The starting design is a 78-residue helical minibinder, modelled against a nuclear transport factor 2 family protein from Pseudomonadota. It sits on the target mainly through its first helix and the loop that follows. All structures and binding outcomes described here are computed, and none is measured.

Target sequence: MPTSQDTDVSALRALAQTYFDAAYEMDAEKFASIFHPSSSVTKVAENGTLSVTPIANWLAAVRSAKAPQQQGSQREDQILLIDAESDLALVKVKLRVPPRSFTDLLSCLKVNGSWKIAQKVMTSNA

Starting design: SKREEKKKEIKKLVAALIIPGIDDVPEITKLFIKIVDNGATVEEAKEYKDYFIDQGKTAREIKKELRKILREYERRNQ

The two are predicted to dock like this:
Amino acid sequence: MPTSQDTDVSALRALAQTYFDAAYEMDAEKFASIFHPSSSVTKVAENGTLSVTPIANWLAAVRSAKAPQQQGSQREDQILLIDAESDLALVKVKLRVPPRSFTDLLSCLKVNGSWKIAQKVMTSNA
Amino acid sequence: SKREEKKKEIKKLVAALIIPGIDDVPEITKLFIKIVDNGATVEEAKEYKDYFIDQGKTAREIKKELRKILREYERRNQ
């Protein structure tokens, strides 16, 4: 019989796969399905300050971007870590969005029985 | 107004810069708006934006290049 931990890890792997597919396709609706509406994307800006982008603004950017799929880019998706405890998880991923590669920390919460990304923190460089 | 419509189009077009991680999007947007105000088309602005993404330019490099482009358009308007 699978444990609650096994079920949560399986759901978080599925969340990560949706994340990778959404990034490859630039599919804002796939991203919206796994991000909480109150979430944001955070990185260190070029000038050293913290850049915080509300998810609605980040999704608008996704709708305007060329998809790696349209460019024929090869996928380099990697799950580096899934660390789940109760209703909290950290999912660390690496992926390519040409011409750059990114490492993302996806801080996830289980909200009404569903895992959602509450915060994305990402590298600023390739 | 026609100017306000162009501003909205530029804001949409440069929002895409967030995804490849290009910072300081508000300042870059202001520079693009000035270039269009000085005679560039929205399509030319899109071509510059796509070029910067394709070349992997940083926000600093983009701002530097846009300021040079803006000076050229300003010169043409004298």

In helix 1 of the binder, I19 lies among target M26, W58, A61, V62 and A65, while A16 rests on target S64 and A65. In the following loop, binder D23 forms a salt bridge with target K43, and in helix 3, binder D50 pairs with target K66. Each mutant carries one swap in the binder and is compared with the parent sequence, meaning the best design up to that point.

In terms of binding the target, D23E is predicted to make the binder far inferior to the parent sequence. The aspartate pairs with target K43, lies against A45 and E46, and hydrogen bonds to the E46 backbone, whereas the mutant cannot be placed reliably. The charge is unchanged, so the added length is the likely problem.

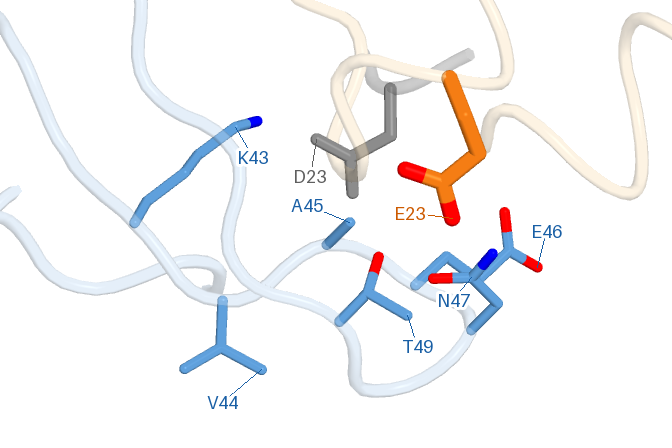
D23E laid onto the earlier design's pose, with the old side chain gray, the new one orange and target residues, including K43, A45 and E46, blue. Dashes in these pictures mark polar contacts in a single prediction; the text goes by what most predictions agree on, which may be fewer bonds.

For Q55N, the predicted consequence is better binding, and the swap is carried forward. Neither amide makes a lasting contact with the target from this helix 3 position, so the contacts do not explain the gain.

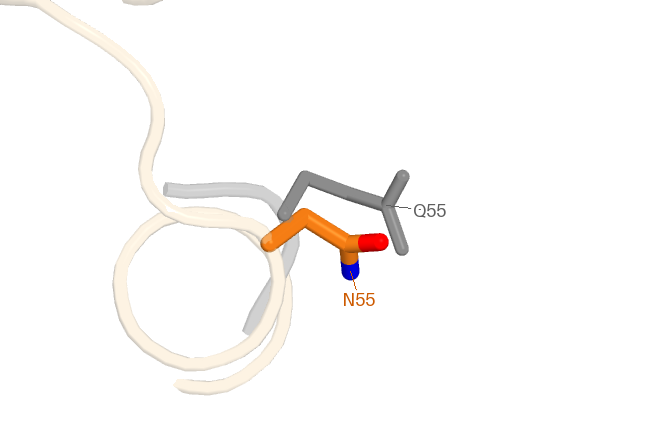
Q55N, with no target residue near enough to be drawn.

When P20I is introduced into the parent sequence, modelled binding declines. At this last position of helix 1, the backbone hydrogen bond to target R100 persists, and elsewhere binder I53 gains contact with target P99. Neither accounts for the decline, and proline stays.

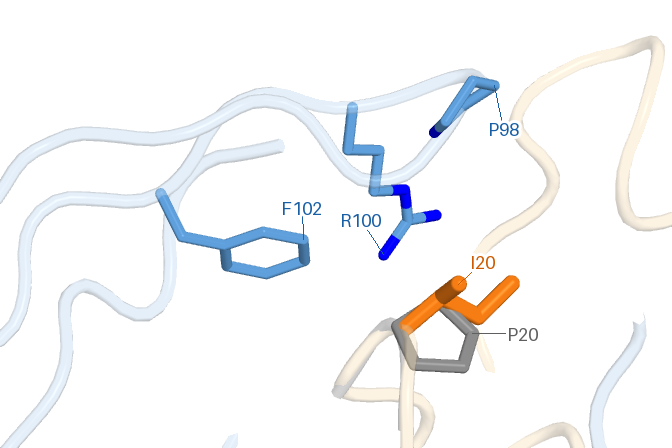
P20I beside target P98, R100 and F102.

I19F is expected to make the binder superior to the parent sequence, and it is retained. The ring keeps the contacts with target M26, W58, A61 and V62, gives up A65 and reaches F31 and V97, which suggests that it fills this hydrophobic pocket more completely. Binder P20 now leans on target R100, the backbone hydrogen bond to that arginine passes from P20 to binder I53, and binder D50 settles against target K66.

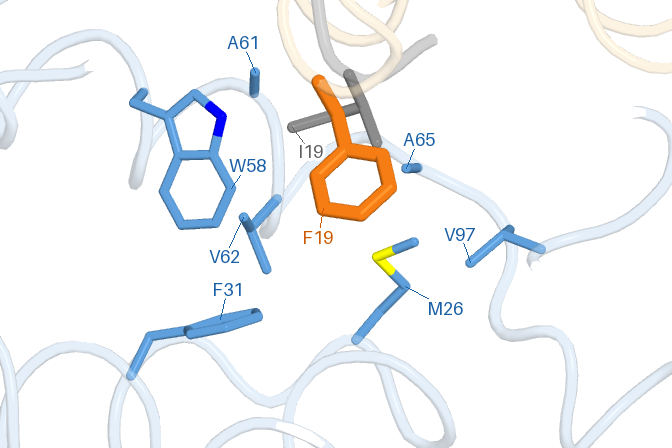
I19F among target M26, F31, W58, A61, V62, A65 and V97.

With T58S, computed binding holds at about the same level, so the parent sequence is unchanged. Both residues only graze target E46 from this loop, and the threonine methyl group appears to contribute little.

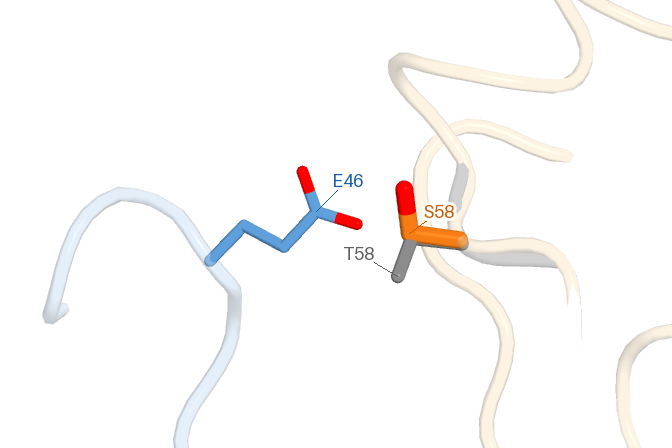
T58S near target E46.

When A16G is introduced, predicted binding falls sharply. Alanine sits against target S64 and A65, while the glycine mutant has no dependable binding mode. Removing the methyl group probably costs both that close fit and some stability in helix 1.

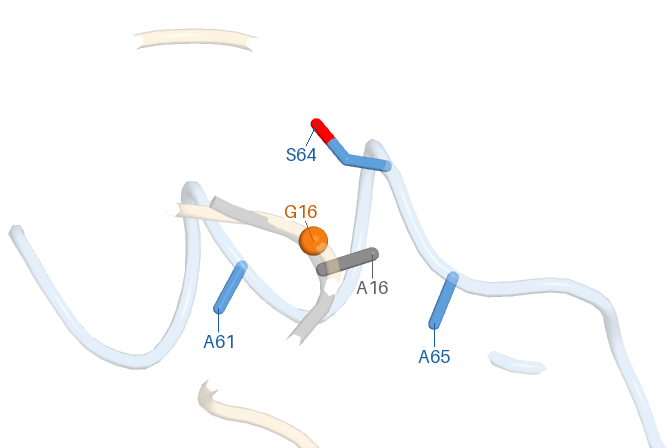
A16G facing target A61, S64 and A65.

In terms of predicted binding, P20Y makes the binder superior, and the mutant becomes the parent sequence. Proline rests only on target R100, whereas tyrosine spans R100 and A65. The gain plausibly comes from the broad aromatic face, a surface well suited to lying along an arginine side chain.

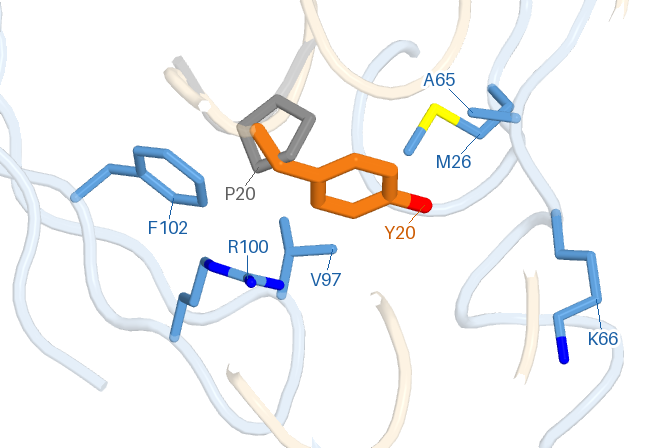
P20Y with target residues including A65, K66, R100 and F102.

The modelled consequence of D23L is weaker binding. Leucine still touches target K43 and A45, but its side chain can form neither the salt bridge nor the hydrogen bond to the E46 backbone. Binder G21 also loses its backbone hydrogen bond to target K43, and binder A16 leaves target A65. A new hydrogen bond from binder T58 to target E46 apparently does not compensate.

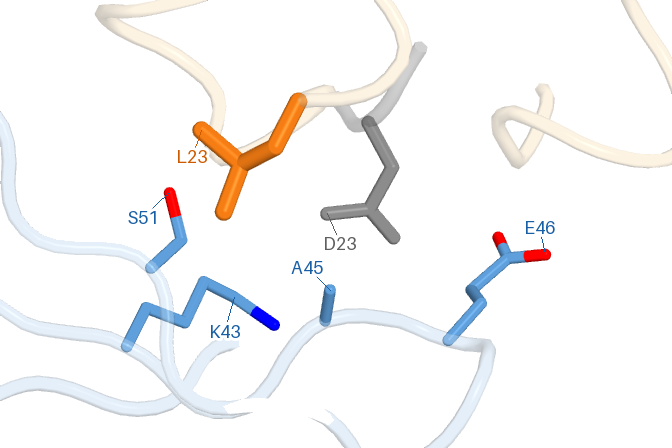
D23L beside target K43, A45, E46 and S51.

When Y20Q enters the parent sequence, computed binding drops steeply. Without the tyrosine across target A65 and R100, the binder's position becomes uncertain. A flexible, polar side chain seems a poor substitute for the ring.

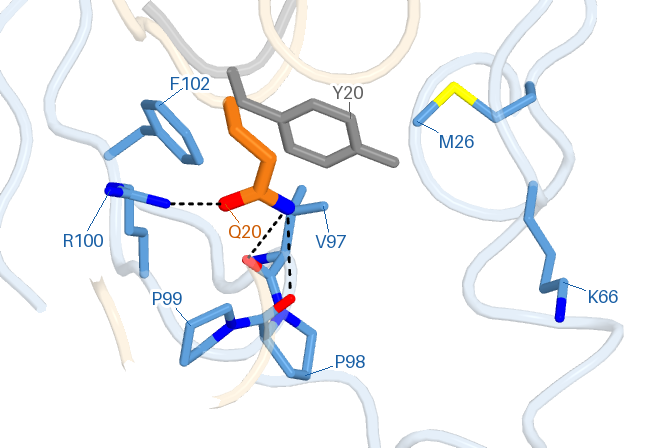
Y20Q with target residues including K66, V97, R100 and F102.

I53L is predicted to leave the binder inferior to the parent sequence. This helix 3 residue keeps its backbone hydrogen bond to target R100, and binder D50 even gains a salt bridge with target K66. The contacts leave the loss unexplained.

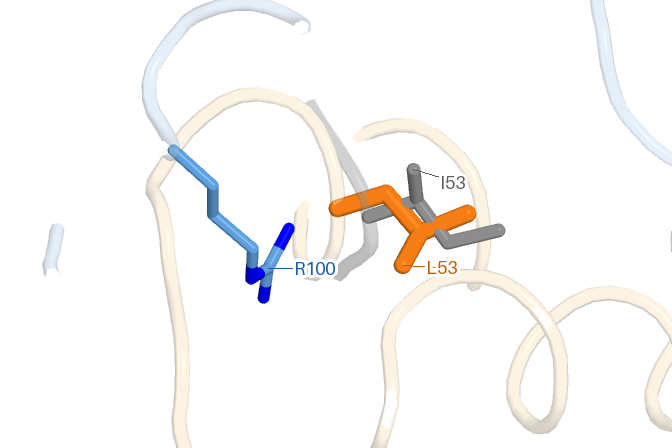
I53L next to target R100.

In the case of F19L, predicted binding worsens. Leucine keeps target M26, W58, A61 and V62 and picks up A65, but falls short of F31, and binder D50 no longer rests on target K66. The pocket contacts match those of the original isoleucine, supporting the inference that the ring's greater reach matters.

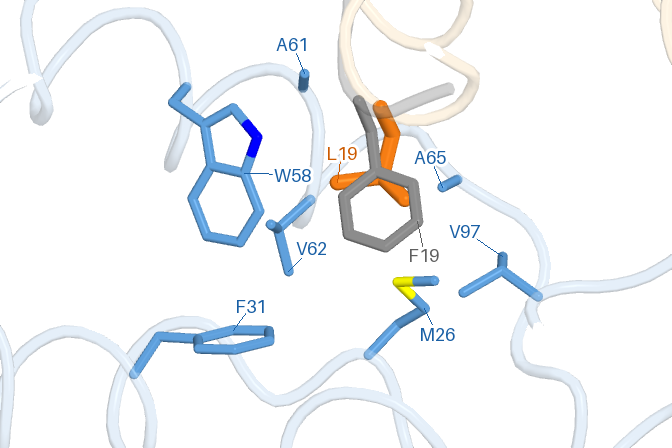
F19L among target M26, F31, W58, A61, V62, A65 and V97.

When I53F is introduced, modelled binding declines severely. The ring lies against target K66 and P99, and binder Y20 gains a hydrogen bond to the K66 backbone, but position 53 loses its backbone hydrogen bond to target R100. The extra bulk may displace this part of helix 3. That bond cannot be all that favors isoleucine, since leucine keeps it and still fares worse.

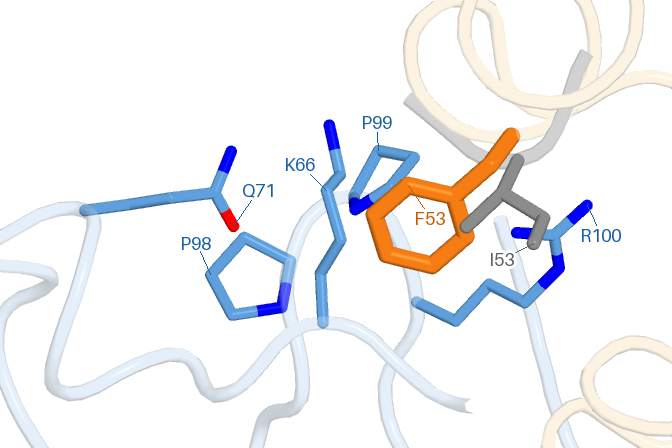
I53F with target K66, Q71, P98, P99 and R100.

For binding to the target, A16F is expected to make the binder far inferior to the parent sequence. The alanine's fit against target S64 and A65 gives way to a complex that cannot be modelled with confidence. Together with A16G, this suggests a site that benefits from a methyl group but has no room for a ring.

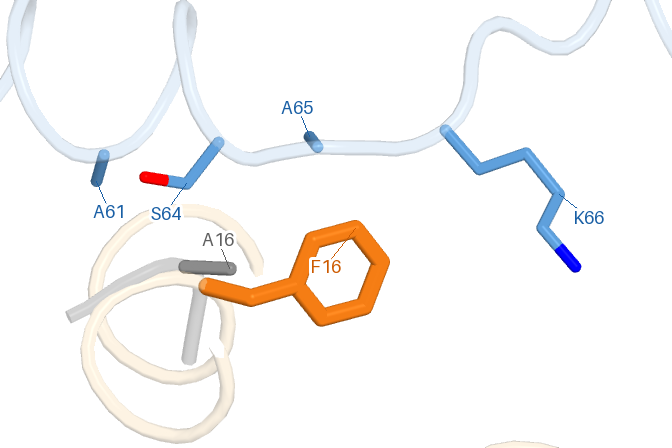
A16F facing target A61, S64, A65 and K66.

With F52L, predicted binding is essentially unchanged, and the swap is not adopted. Either side chain merely brushes target R100 from helix 3, consistent with a position at the margin of the interface.

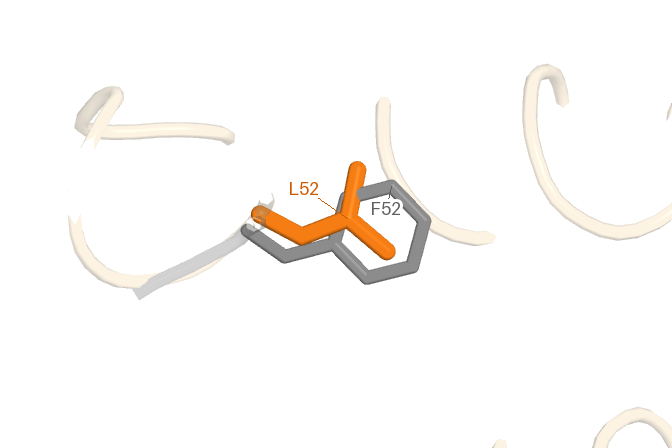
F52L, with no target residue close enough to appear.

When D23P is placed in the parent sequence, computed binding declines. Proline contacts target A45 and A126 but forfeits the K43 salt bridge and the hydrogen bond to the E46 backbone. The swap removes a negative charge from beside target E46, yet binder D24 now brings its own close. Binder Y20 gains contact with target F102, seemingly too little to offset the polar losses.

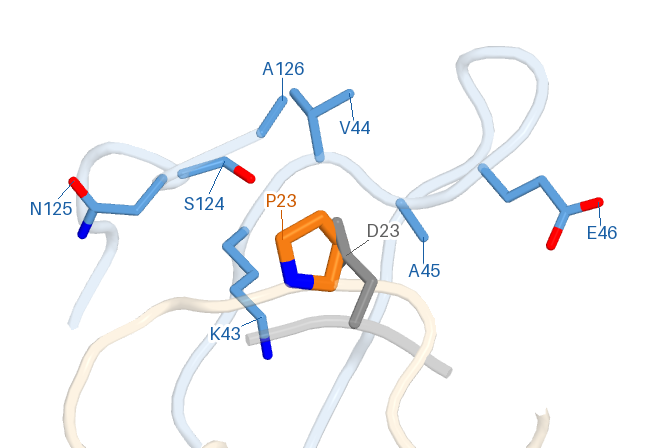
D23P with target residues including K43, A45, E46 and A126.

Y20G is predicted to make the binder much poorer than the parent sequence. Glycine offers no side chain to target A65 and R100, and no trustworthy arrangement of the complex emerges. Lost packing and a looser helix end may both contribute.

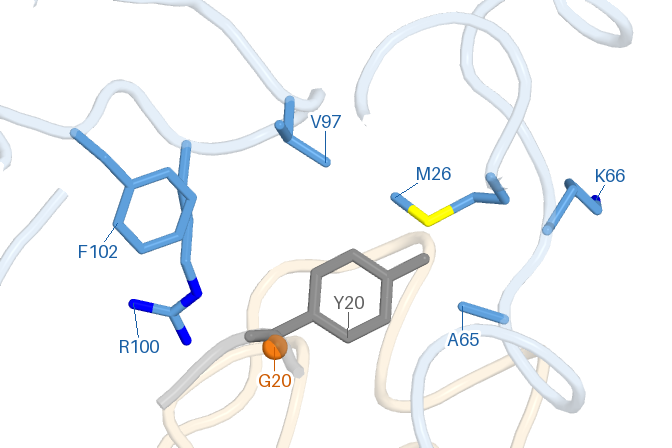
Y20G with target residues including A65, K66, R100 and F102.

The expected consequence of A59E is much weaker binding. This helix 4 residue keeps its backbone hydrogen bond to target E46, but binder A16 loses target A65 and binder F19 loses target F31. Binder D23 trades its hydrogen bond to the E46 backbone for one to target S51. Repulsion between the new glutamate and target E46 may shift the binder as a whole.

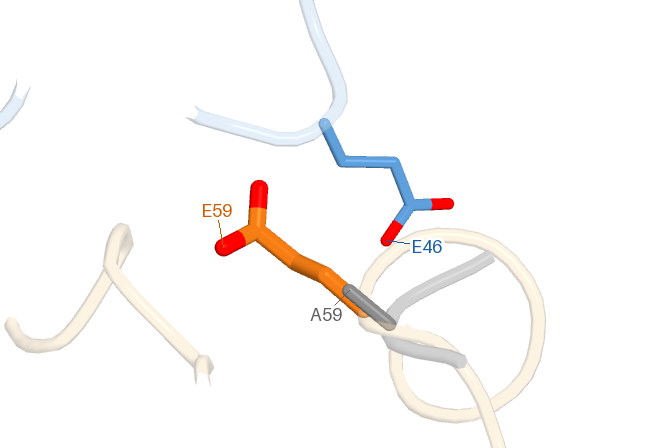
A59E near target E46.

The best design overall is I19F/P20Y/Q55N. It is predicted to bind far better than the starting design, and its interface is modelled with confidence.

Final design: SKREEKKKEIKKLVAALIFYGIDDVPEITKLFIKIVDNGATVEEAKEYKDYFIDNGKTAREIKKELRKILREYERRNQ

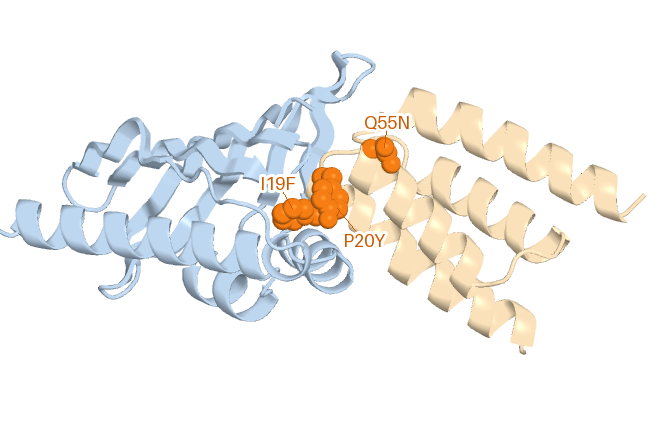
The whole final complex, with the target pale blue, the binder pale orange and the side chains of I19F/P20Y/Q55N as orange spheres.

The predictions favor a binder that presents neighboring aromatic residues at the end of helix 1. Phenylalanine at binder position 19 suits the pocket of target M26, F31, W58, A61 and V62 better than isoleucine or leucine. Tyrosine at 20 covers target A65 and R100 and is preferred to proline, while isoleucine, glutamine and glycine each set their parent back. Binder position 16 calls for a small side chain against target S64 and A65, with alanine far ahead of glycine and phenylalanine. Position 23 calls for aspartate, which engages target K43 and the E46 backbone, rather than a longer acid or a nonpolar residue.

Around this core, the final model has hydrogen bonds from the binder backbone to target K43, E46, S64 and R100, and a salt bridge from binder D54 to target K66. The predictions favor isoleucine at binder position 53 and asparagine at 55, for reasons the contacts do not settle, and tolerate conservative swaps at 52 and 58. They argue strongly against a phenylalanine at 53 and against a glutamate at 59, beside target E46.